# Tuning an antibody Fv against an N-acetyltransferase domain protein

Our target is an N-acetyltransferase domain-containing protein from Nocardiaceae: MSTEVRLNTALERFEIHVDGAIAGYAEYQDTQSERAFVHTEIYPSYEGQGYGRDLLEAALNSTAADKLGALPMCPMVHHFIQTRPEYLVMVPHWARDSLNLPQ

Our starting binder is this antibody Fv: VH: EVQLVESGGALVQPGRSLRLSCAASGFTISNNVMHWVRQAPGKGLEWVSGILASLGVTGYADSVKGRFTISRDNAKNSLYLQVNSLRAEDTALYYCVKGFFRRKLDDDTEEDQEYWGQGTLVTVSS VL: DIVMTQFPLSLPVTPGEPASISCRSSQSLETLNGNNKLDWYLQKPGQSPQLLIYLASNRASGVPDRFSGSGSGTDFTLKISRVEAEDVGVYYCMQSAGPTTFGQGTRLEIK

A model of the two together, with the target as the first chain:
């Protein structure tokens, strides 16, 4: 089994591919200093197999490498970040109350 | 040419409300984080509030939280600050501020810049 | 909140000489991605503030190369290699690593 997360800049999304087939994606919109994750989906046949975690780890790590913060606007990324302090630090403090995240 | 024109500042009594406006031109506010920053007469700068205009994510300084509301109208390319329950310490010149992209760009597109308006004066006096 | 302390508060300089302004934060301004979220502003008399330096060391567009920023963590410095008359005004540091706060300002004057 082969998994790969790719950045698709033309579609403004990260994609997870399993054995060459797209299994899900995380769409984003970039601002001046942050990447806003606005929609995340794992296709039904791939659910429950850890692909969401793999996708979001790669997406957030790539975002940090691009020197951007993160805005978790969709439920999957919000929950992911809320439970992982190493990624919560990427969320700008000015936005945390609005996003219902700890200071 | 980027321009930010604030309006709505006035002399008012404590406890009253005002709506500050910022008309933006030369760029689209929906692509930006916009801010309000104030400066009391003869004093330094204080950040008041910010908004990511496309998605409506907002933030407020503790000193104004619960009393001030930032908003925008992307179709009118305008930023607003509703300022309620005004106090003497809210007396200040209120600036509208456009943020800018802070990461390096690869090509020779025009470089983005931060812009400030001229400010609108709010005076709260009994 | 992160407290920003500037020094000196008043800086008289002779034109053509260097100037140095310091800014200290109560907490580290360095983020996970290695950026220091510290900006420098100049407010010339009667004008709105203008951004000089962002992320500790990057000059904003149109800012002369006699301005430079340095530092990391909690200690930051703005340097002007040769002060000119148009550099008069109040300089502010600003942090955005937490809820945004400004230093109290440094007034630069020609003596």
């Amino acid at each position: 089994m082969s998994t790969e997360v790719r950045l698709n800049t033309a579609l403004e999304r990260f994609e997870i591919h399993v054995d060459g087939a797209i299994a899900g994606y995380a769409e984003y919109q970039d601002t001046q200093s942050e990447r806003a994750f606005v929609h995340t989906e794992i296709y039904p046949s791939y659910e429950g197999q850890g692909y969401g975690r793999d996708l979001l780890e790669a997406a957030l790590n790539s975002t940090a490498a691009d020197k951007l913060g993160a805005l978790p606007m969709c439920p999957m990324v919000h929950h992911f970040i809320q439970t992982r302090p190493e990624y919560l630090v990427m969320v700008p403090h000015w936005a945390r109350d609005s996003l219902n995240l700890p200071q | 040419e980027v321009q930010l024109v604030e309006s709505g500042g006035a002399l008012v009594q404590p406890g009253r409300s005002l709506r500050l406006s910022c008309a933006a031109s030369g760029f689209t506010i929906s692509n930006n984080v916009m801010h309000w920053v104030r400066q009391a007469p003869g004093k330094g700068l204080e950040w008041v509030s910010g908004i990511l205009a496309s998605l409506g994510v907002t933030g407020y300084a503790d000193s104004v939280k619960g009393r001030f509301t930032i908003s925008r109208d992307n179709a009118k390319n305008s930023l607003y600050l509703q300022v309620n329950s005004l106090r003497a310490e809210d007396t200040a010149l209120y600036y509208c501020v456009k943020g800018f992209f802070r990461r390096k760009l690869d090509d020779d597109t025009e470089e983005d810049q931060e812009y400030w308006g001229q400010g609108t004066l709010v005076t709260v006096s009994s | 909140d992160i407290v920003m302390t500037q020094f000196p508060l008043s800086l008289p300089v002779t034109p053509g000489e260097p100037a140095s302004i310091s800014c200290r934060s109560s907490q580290s301004l360095e983020t996970l991605n290695g950026n220091n979220k510290l900006d420098w502003y100049l407010q010339k008399p009667g004008q709105s503030p203008q951004l000089l330096i962002y992320l500790a060391s990057n000059r904003a567009s149109g800012v002369p190369d006699r301005f430079s920023g340095s530092g990391s963590g909690t200690d930051f410095t703005l340097k002007i290699s040769r002060v000119e008359a148009e550099d008069v005004g109040v300089y502010y540091c600003m942090q955005s690593a937490g809820p945004t706060t400004f230093g109290q300002g440094t007034r630069l004057e020609i003596k």

We number each chain sequentially, marking binder residues H: for heavy and L: for light; target residues have no prefix. Every structure and effect we discuss comes from computation, and none is confirmed by experiment.

Now for the site. Target W94, in a helix, lies against H:V33, H:W47 and H:V57, and H:V57 also reaches M73, A95 and L99. Nearby, H:K65 forms a salt bridge with D97, and the H:T58 backbone hydrogen-bonds to S98. H:L55 covers V38 and M73, H:L52 meets T31, and CDR-H3 addresses the loop residue Q32. The light chain contacts V89 and H93.

We compare each variant with the parent sequence, meaning the best design up to that point.

## 1. H:F101P + L:L32P

Against the starting sequence, H:F101P + L:L32P is predicted to give us a better binder. In CDR-H3, proline keeps phenylalanine's contact with Q32 and adds S33. In CDR-L1, proline takes over leucine's place against V89. Meanwhile H:R103 settles onto K67 and L68. Proline restricts the backbone, so it may steady these loops, though we cannot divide the credit. Both mutations go forward.

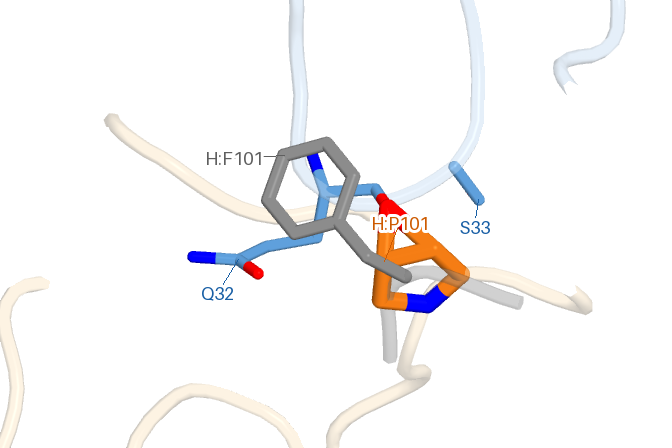
H:F101P beside Q32 and S33, with the old binder laid onto the new pose, the old side chain gray, the new one orange and target residues blue. Only one of the repeated predictions is pictured each time, with dashes for its possible hydrogen bonds; some don't hold up in repeat predictions, and the text doesn't count them.

## 2. H:N32Q + H:V57D

Here H:N32Q + H:V57D sharply lowers predicted binding. In the parent, H:N32 of CDR-H1 only grazes Q32, while H:V57 of CDR-H2 nestles among M73, W94, A95 and L99. The variant yields no reliable pose, so we have no new contacts to read. Burying a carboxylate in that nonpolar patch is a plausible cost, but the glutamine may contribute. We keep the parent.

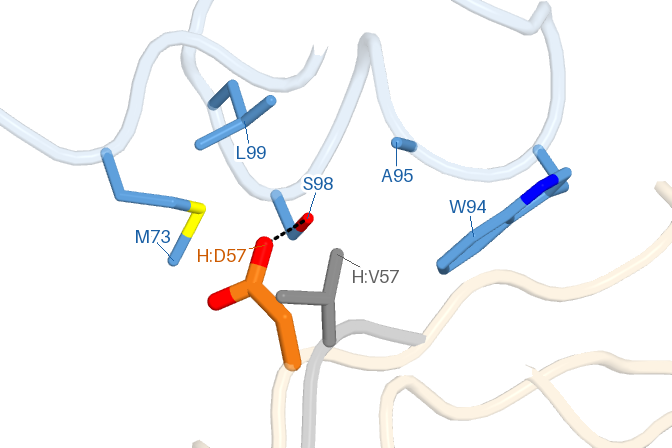
H:V57D with target residues M73, W94, A95, S98 and L99.

## 3. H:F100G + H:K104P

We would expect H:F100G + H:K104P to bind much more tightly than the parent. Both sit in CDR-H3. H:F100 only brushes S33, and glycine brushes Q32 and S33; position 104 has no lasting contact as either residue. H:L55 regains V38, while H:L52 leaves T31 and H:P101 leaves S33. These contacts hardly explain the gain, which may instead come from a more suitable loop shape. We carry both mutations forward.

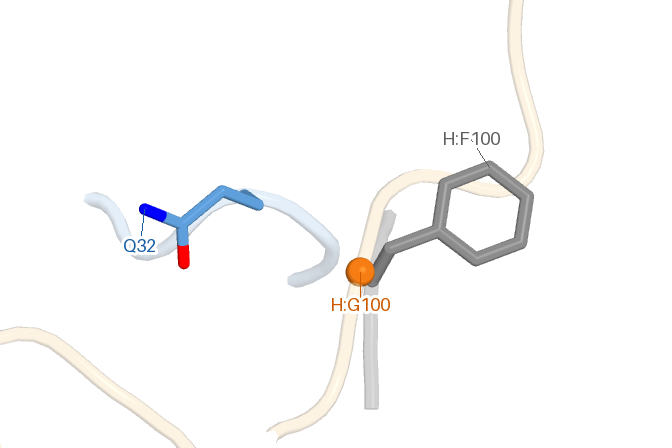
H:F100G beside target Q32.

## 4. L:G34D

The predicted outcome for L:G34D, set against the parent, is a wash. Neither glycine nor aspartate at this CDR-L1 position holds a contact with the target, although L:P99 picks up H93 again. The new charge probably faces solvent, where it matters little. The parent stands.

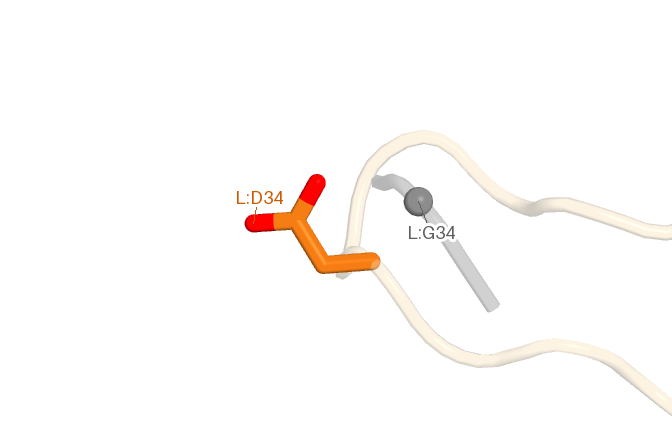
L:G34D, with no target residue close enough to be drawn.

## 5. H:L55F

The H:L55F variant should, by prediction, bind about as well as the parent. Leucine in CDR-H2 touches V38 and M73; phenylalanine keeps M73 and trades V38 for A36. Elsewhere, H:L52 meets W94, L:P99 meets H93 and H:D112 hydrogen-bonds to Q32, but L:A97 loses its backbone hydrogen bond to H93. The ring seems to fit without offering a net benefit, and leucine stays.

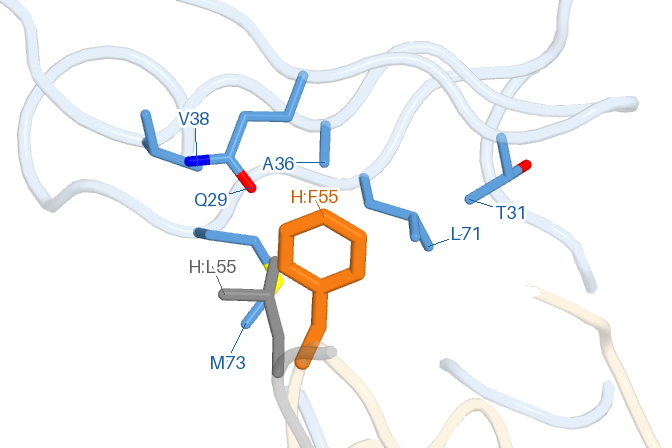
H:L55F with target residues Q29, T31, A36, V38, L71 and M73.

## 6. H:N32D + H:V57A

When we examine H:N32D + H:V57A, the computed result is a large loss in binding. H:N32 hydrogen-bonds to Q32 in this parent, whereas aspartate only skims T31 and Q32. Alanine at 57 keeps M73 and W94 but falls short of A95 and L99. So we give up a polar link and some nonpolar burial together, and either could be responsible. Neither mutation is kept.

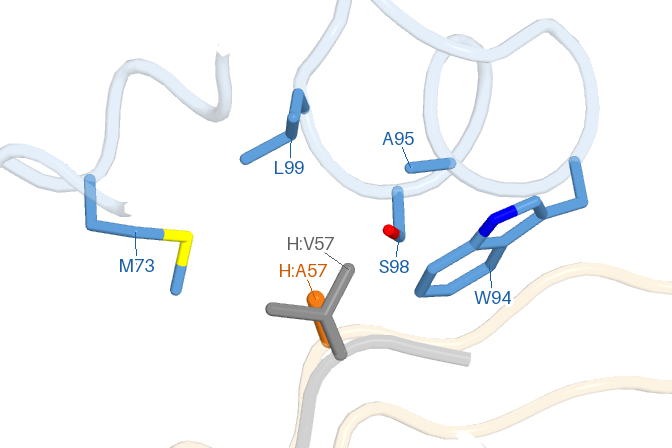
H:V57A with target residues M73, W94, A95, S98 and L99.

## 7. H:T58L

Relative to the parent, H:T58L is predicted to make a far better binder. This CDR-H2 residue hydrogen-bonds to S98 through its backbone both before and after. What changes lies elsewhere: H:V33 and H:L52 come against T31, L:P99 contacts H93, and H:L55 lets go of V38. We can credit this single mutation, but its own contacts do not tell us why; perhaps it reseats the surrounding loops. H:L58 joins the parent sequence.

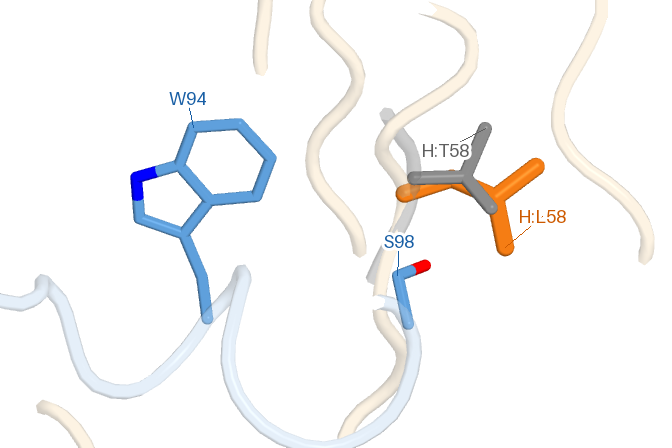
H:T58L beside target W94 and S98.

## 8. H:L55F + H:E111D

This time, H:L55F + H:E111D lowers modelled binding. Phenylalanine extends leucine's M73 contact to Q29 and A36, while position 111 in CDR-H3 stays marginal to Q32 with either acid. The H:G100 backbone bonds to S33 and L:N33 meets A64, but H:V33 loses T31 and the L:A97 bond to H93 disappears again. Since H:L55F alone was neutral in an earlier parent, the cost may lie in the aspartate or the changed background. We leave both behind.

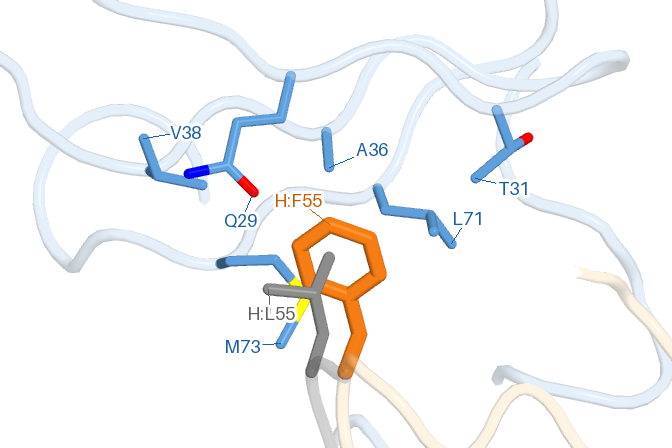
H:L55F with target residues Q29, T31, A36, V38, L71 and M73.

## 9. H:L58S + H:G99E

We would expect H:L58S + H:G99E to bind about as tightly as the parent. Serine loses the backbone bond to S98 and only brushes W94 and S98. In CDR-H3, where glycine scarcely reaches Q32, glutamate rests against S33 and hydrogen-bonds to it, but also approaches the like charge of E34. Gains and costs may cancel. The parent is unchanged.

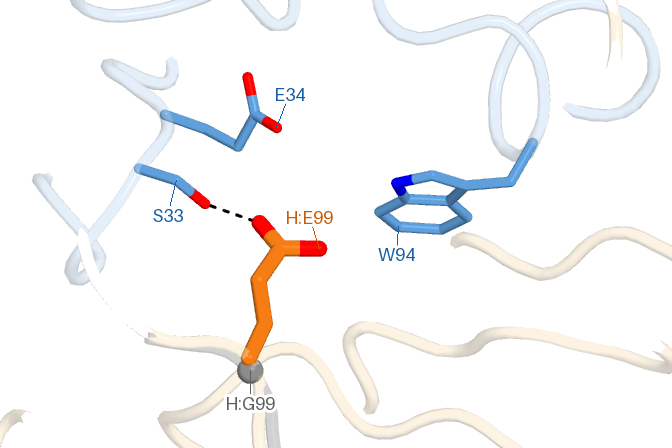
H:G99E with target residues S33, E34 and W94.

## 10. L:G98P

For L:G98P, the predicted outcome is a heavy loss against the parent. Glycine in CDR-L3 lightly touches H93; proline lightly touches P92 and W94 instead. The interface rearranges: L:P32 gains Y87 and M90, and H:R103 bonds to the Q32 backbone but leaves L68, while H:V33 loses T31 and H:L55 loses M73. This loop may need a backbone shape, or a close approach, that glycine allows. Glycine stays.

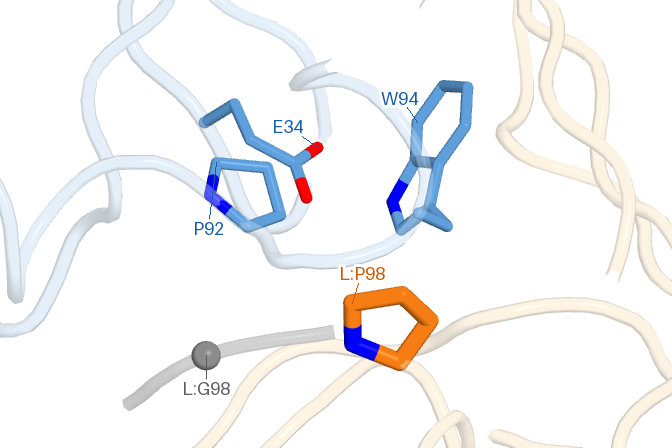
L:G98P with target E34, P92 and W94, the old binder laid onto the new pose.

## 11. H:L58T + L:N33A

By prediction, H:L58T + L:N33A should bind far less tightly than the parent. Threonine preserves the backbone bond to S98, and alanine in CDR-L1 gives up asparagine's faint contact with A64. Those small changes explain little. But notice that we are reversing the mutation from variant 7, which makes threonine the likely culprit, although alanine is not tested alone. We retain the parent.

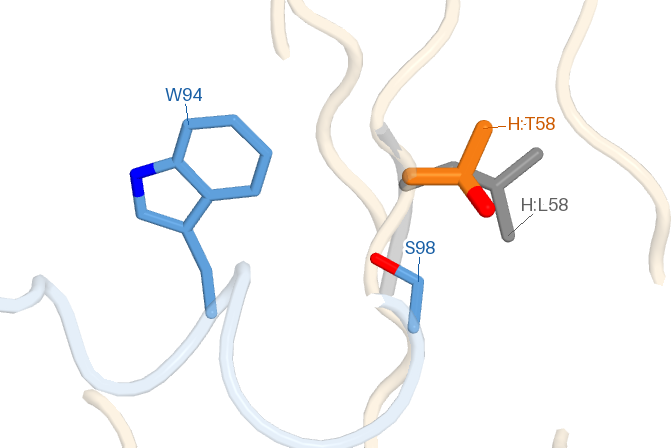
H:L58T beside target W94 and S98.

## 12. H:V33T + H:V57I

Turning to H:V33T + H:V57I, we find a predicted loss relative to the parent. Threonine in CDR-H1 keeps W94 but loses T31. Isoleucine adds L71 and L99 to valine's M73, W94 and A95, and the H:G100 backbone bonds to S33. Wider contact is evidently not enough: a hydroxyl beside W94 may be unwelcome, or isoleucine may crowd its patch. Both valines stay.

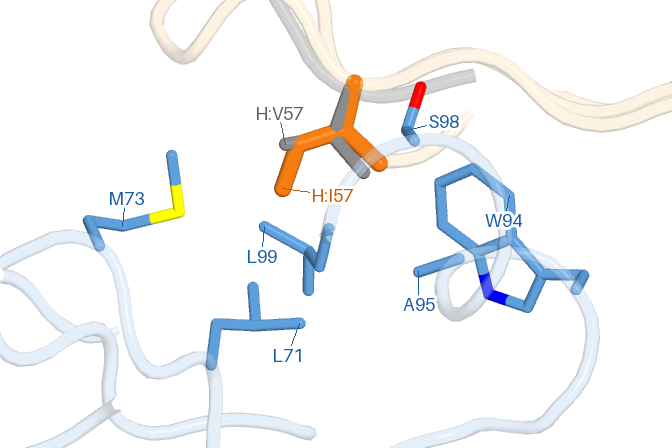
H:V57I with target residues L71, M73, W94, A95, S98 and L99.

## 13. H:V57N + H:G99S

Compared with the parent, H:V57N + H:G99S is predicted to leave us a much poorer binder. Valine's contacts with M73, W94 and A95 and glycine's slight touch on Q32 give way to a pose too uncertain to interpret. As in variant 2, a polar group replaces a valine in nonpolar surroundings, which makes position 57 our main suspect without clearing the serine. The parent stands.

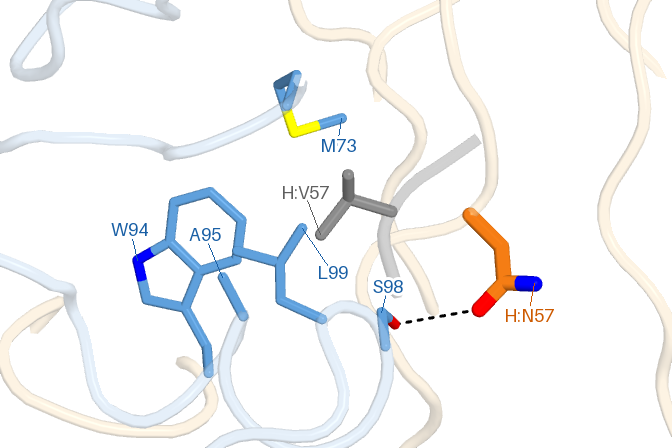
H:V57N with target residues M73, W94, A95, S98 and L99.

## 14. H:G100Y + H:R103K

Here H:G100Y + H:R103K greatly reduces computed binding. Tyrosine, for all its bulk, only grazes Q32 and S33, just as glycine does. Lysine keeps arginine's L68 contact, loses K67 and sits near the positive R35. H:N32, H:V33 and H:R102 all gain interactions with Q32, without making up the difference. Charge repulsion may hurt, as may putting an aromatic ring back at 100. Neither mutation goes forward.

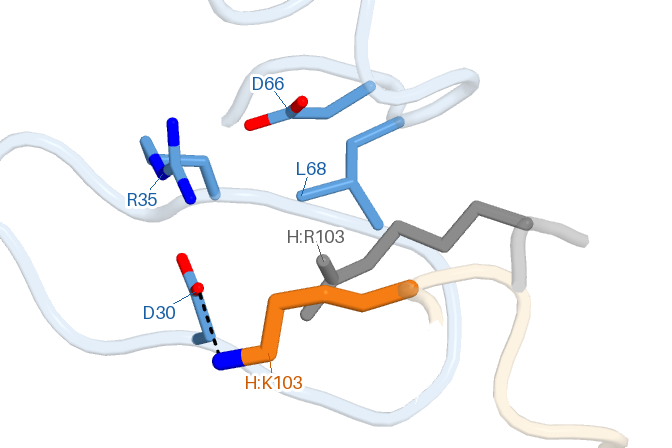
H:R103K with target D30, R35, D66 and L68, the old binder laid onto the new pose.

## 15. H:L55I + L:G98D

We would expect H:L55I + L:G98D to bind much more weakly than the parent. Isoleucine holds M73 as leucine does, and aspartate remains at the fringe of H93. L:N33 and L:L55 even gain A64 and K67, so the contacts do not account for the drop. Variant 10 points us toward the loss of L:G98, though isoleucine's branching could also matter. We keep the parent.

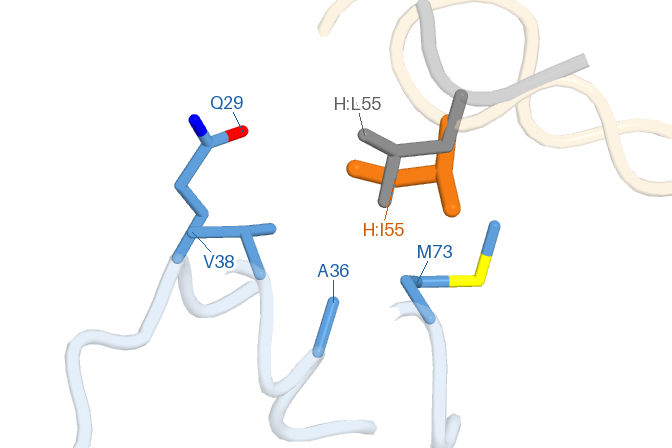
H:L55I with target residues Q29, A36, V38 and M73.

## 16. H:G99H + H:R103N

The modelled outcome for H:G99H + H:R103N is a large loss against the parent. Histidine replaces glycine's slight touch on Q32 with a hydrogen bond to S33. Asparagine keeps K67 and bonds to the D66 backbone, but loses L68. H:G100 and H:P104 gain S33 and K67 respectively, while H:V33 leaves T31. Arginine's long reach across K67 and L68 may outweigh these additions, though histidine could share the blame. The parent stands.

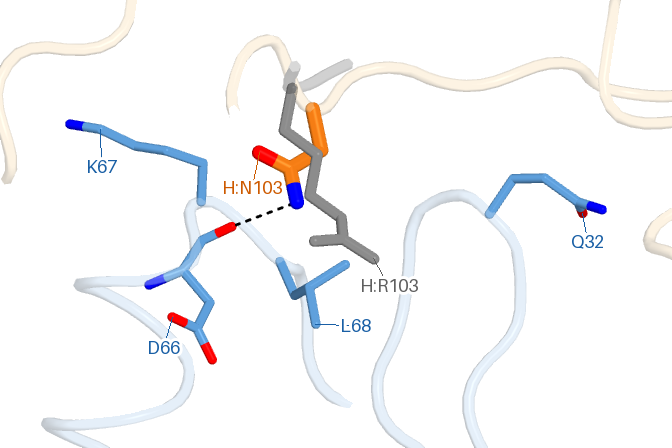
H:R103N with target residues Q32, D66, K67 and L68.

## What this target wants

Our best design is variant 7, carrying H:F100G + H:F101P + H:K104P + H:T58L + L:L32P. It has a confidently modelled interface and is predicted to bind far better than the start.

Here is its sequence: VH: EVQLVESGGALVQPGRSLRLSCAASGFTISNNVMHWVRQAPGKGLEWVSGILASLGVLGYADSVKGRFTISRDNAKNSLYLQVNSLRAEDTALYYCVKGGPRRPLDDDTEEDQEYWGQGTLVTVSS VL: DIVMTQFPLSLPVTPGEPASISCRSSQSLETPNGNNKLDWYLQKPGQSPQLLIYLASNRASGVPDRFSGSGSGTDFTLKISRVEAEDVGVYYCMQSAGPTTFGQGTRLEIK

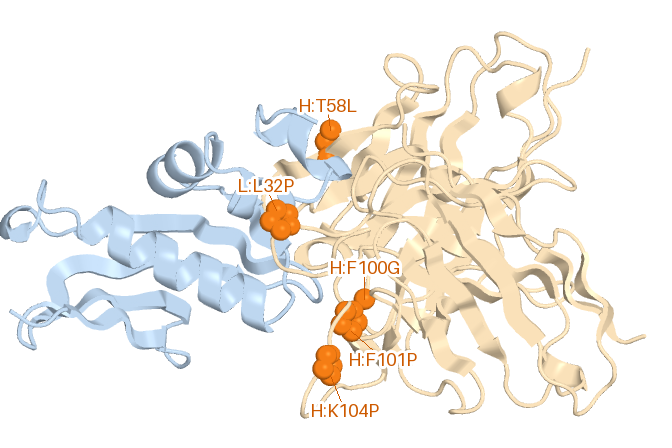
The whole final complex, with the target pale blue, the binder pale orange and side chains that differ from the start as orange spheres.

So what do the predictions favor? First, a snug, largely nonpolar setting for W94, supplied by H:V33, H:H35, H:W47 and H:V57, with H:L55 against M73 and H:L52 against T31. Every variant replacing H:V57 fares worse, though always with a second mutation. Next door, they favor leucine over threonine at H:58, whose backbone bonds to S98, alongside the untested salt bridge from H:K65 to D97.

Second, they favor glycine and proline in the loops: H:G100, H:P101 and H:P104 in CDR-H3, and L:P32 against V89, all introduced in pairs. H:D112 hydrogen-bonds to Q32, and H:R103 supplies a long side chain across K67 and L68. At H93, L:A97 and L:P99 make the contacts, with glycine preferred between them.

The predictions steer us away from polar residues at H:57, aromatic bulk at H:100, shorter side chains at H:103 and replacing L:G98. They also warn against chasing extra contacts, which repeatedly appear here in variants expected to bind less well.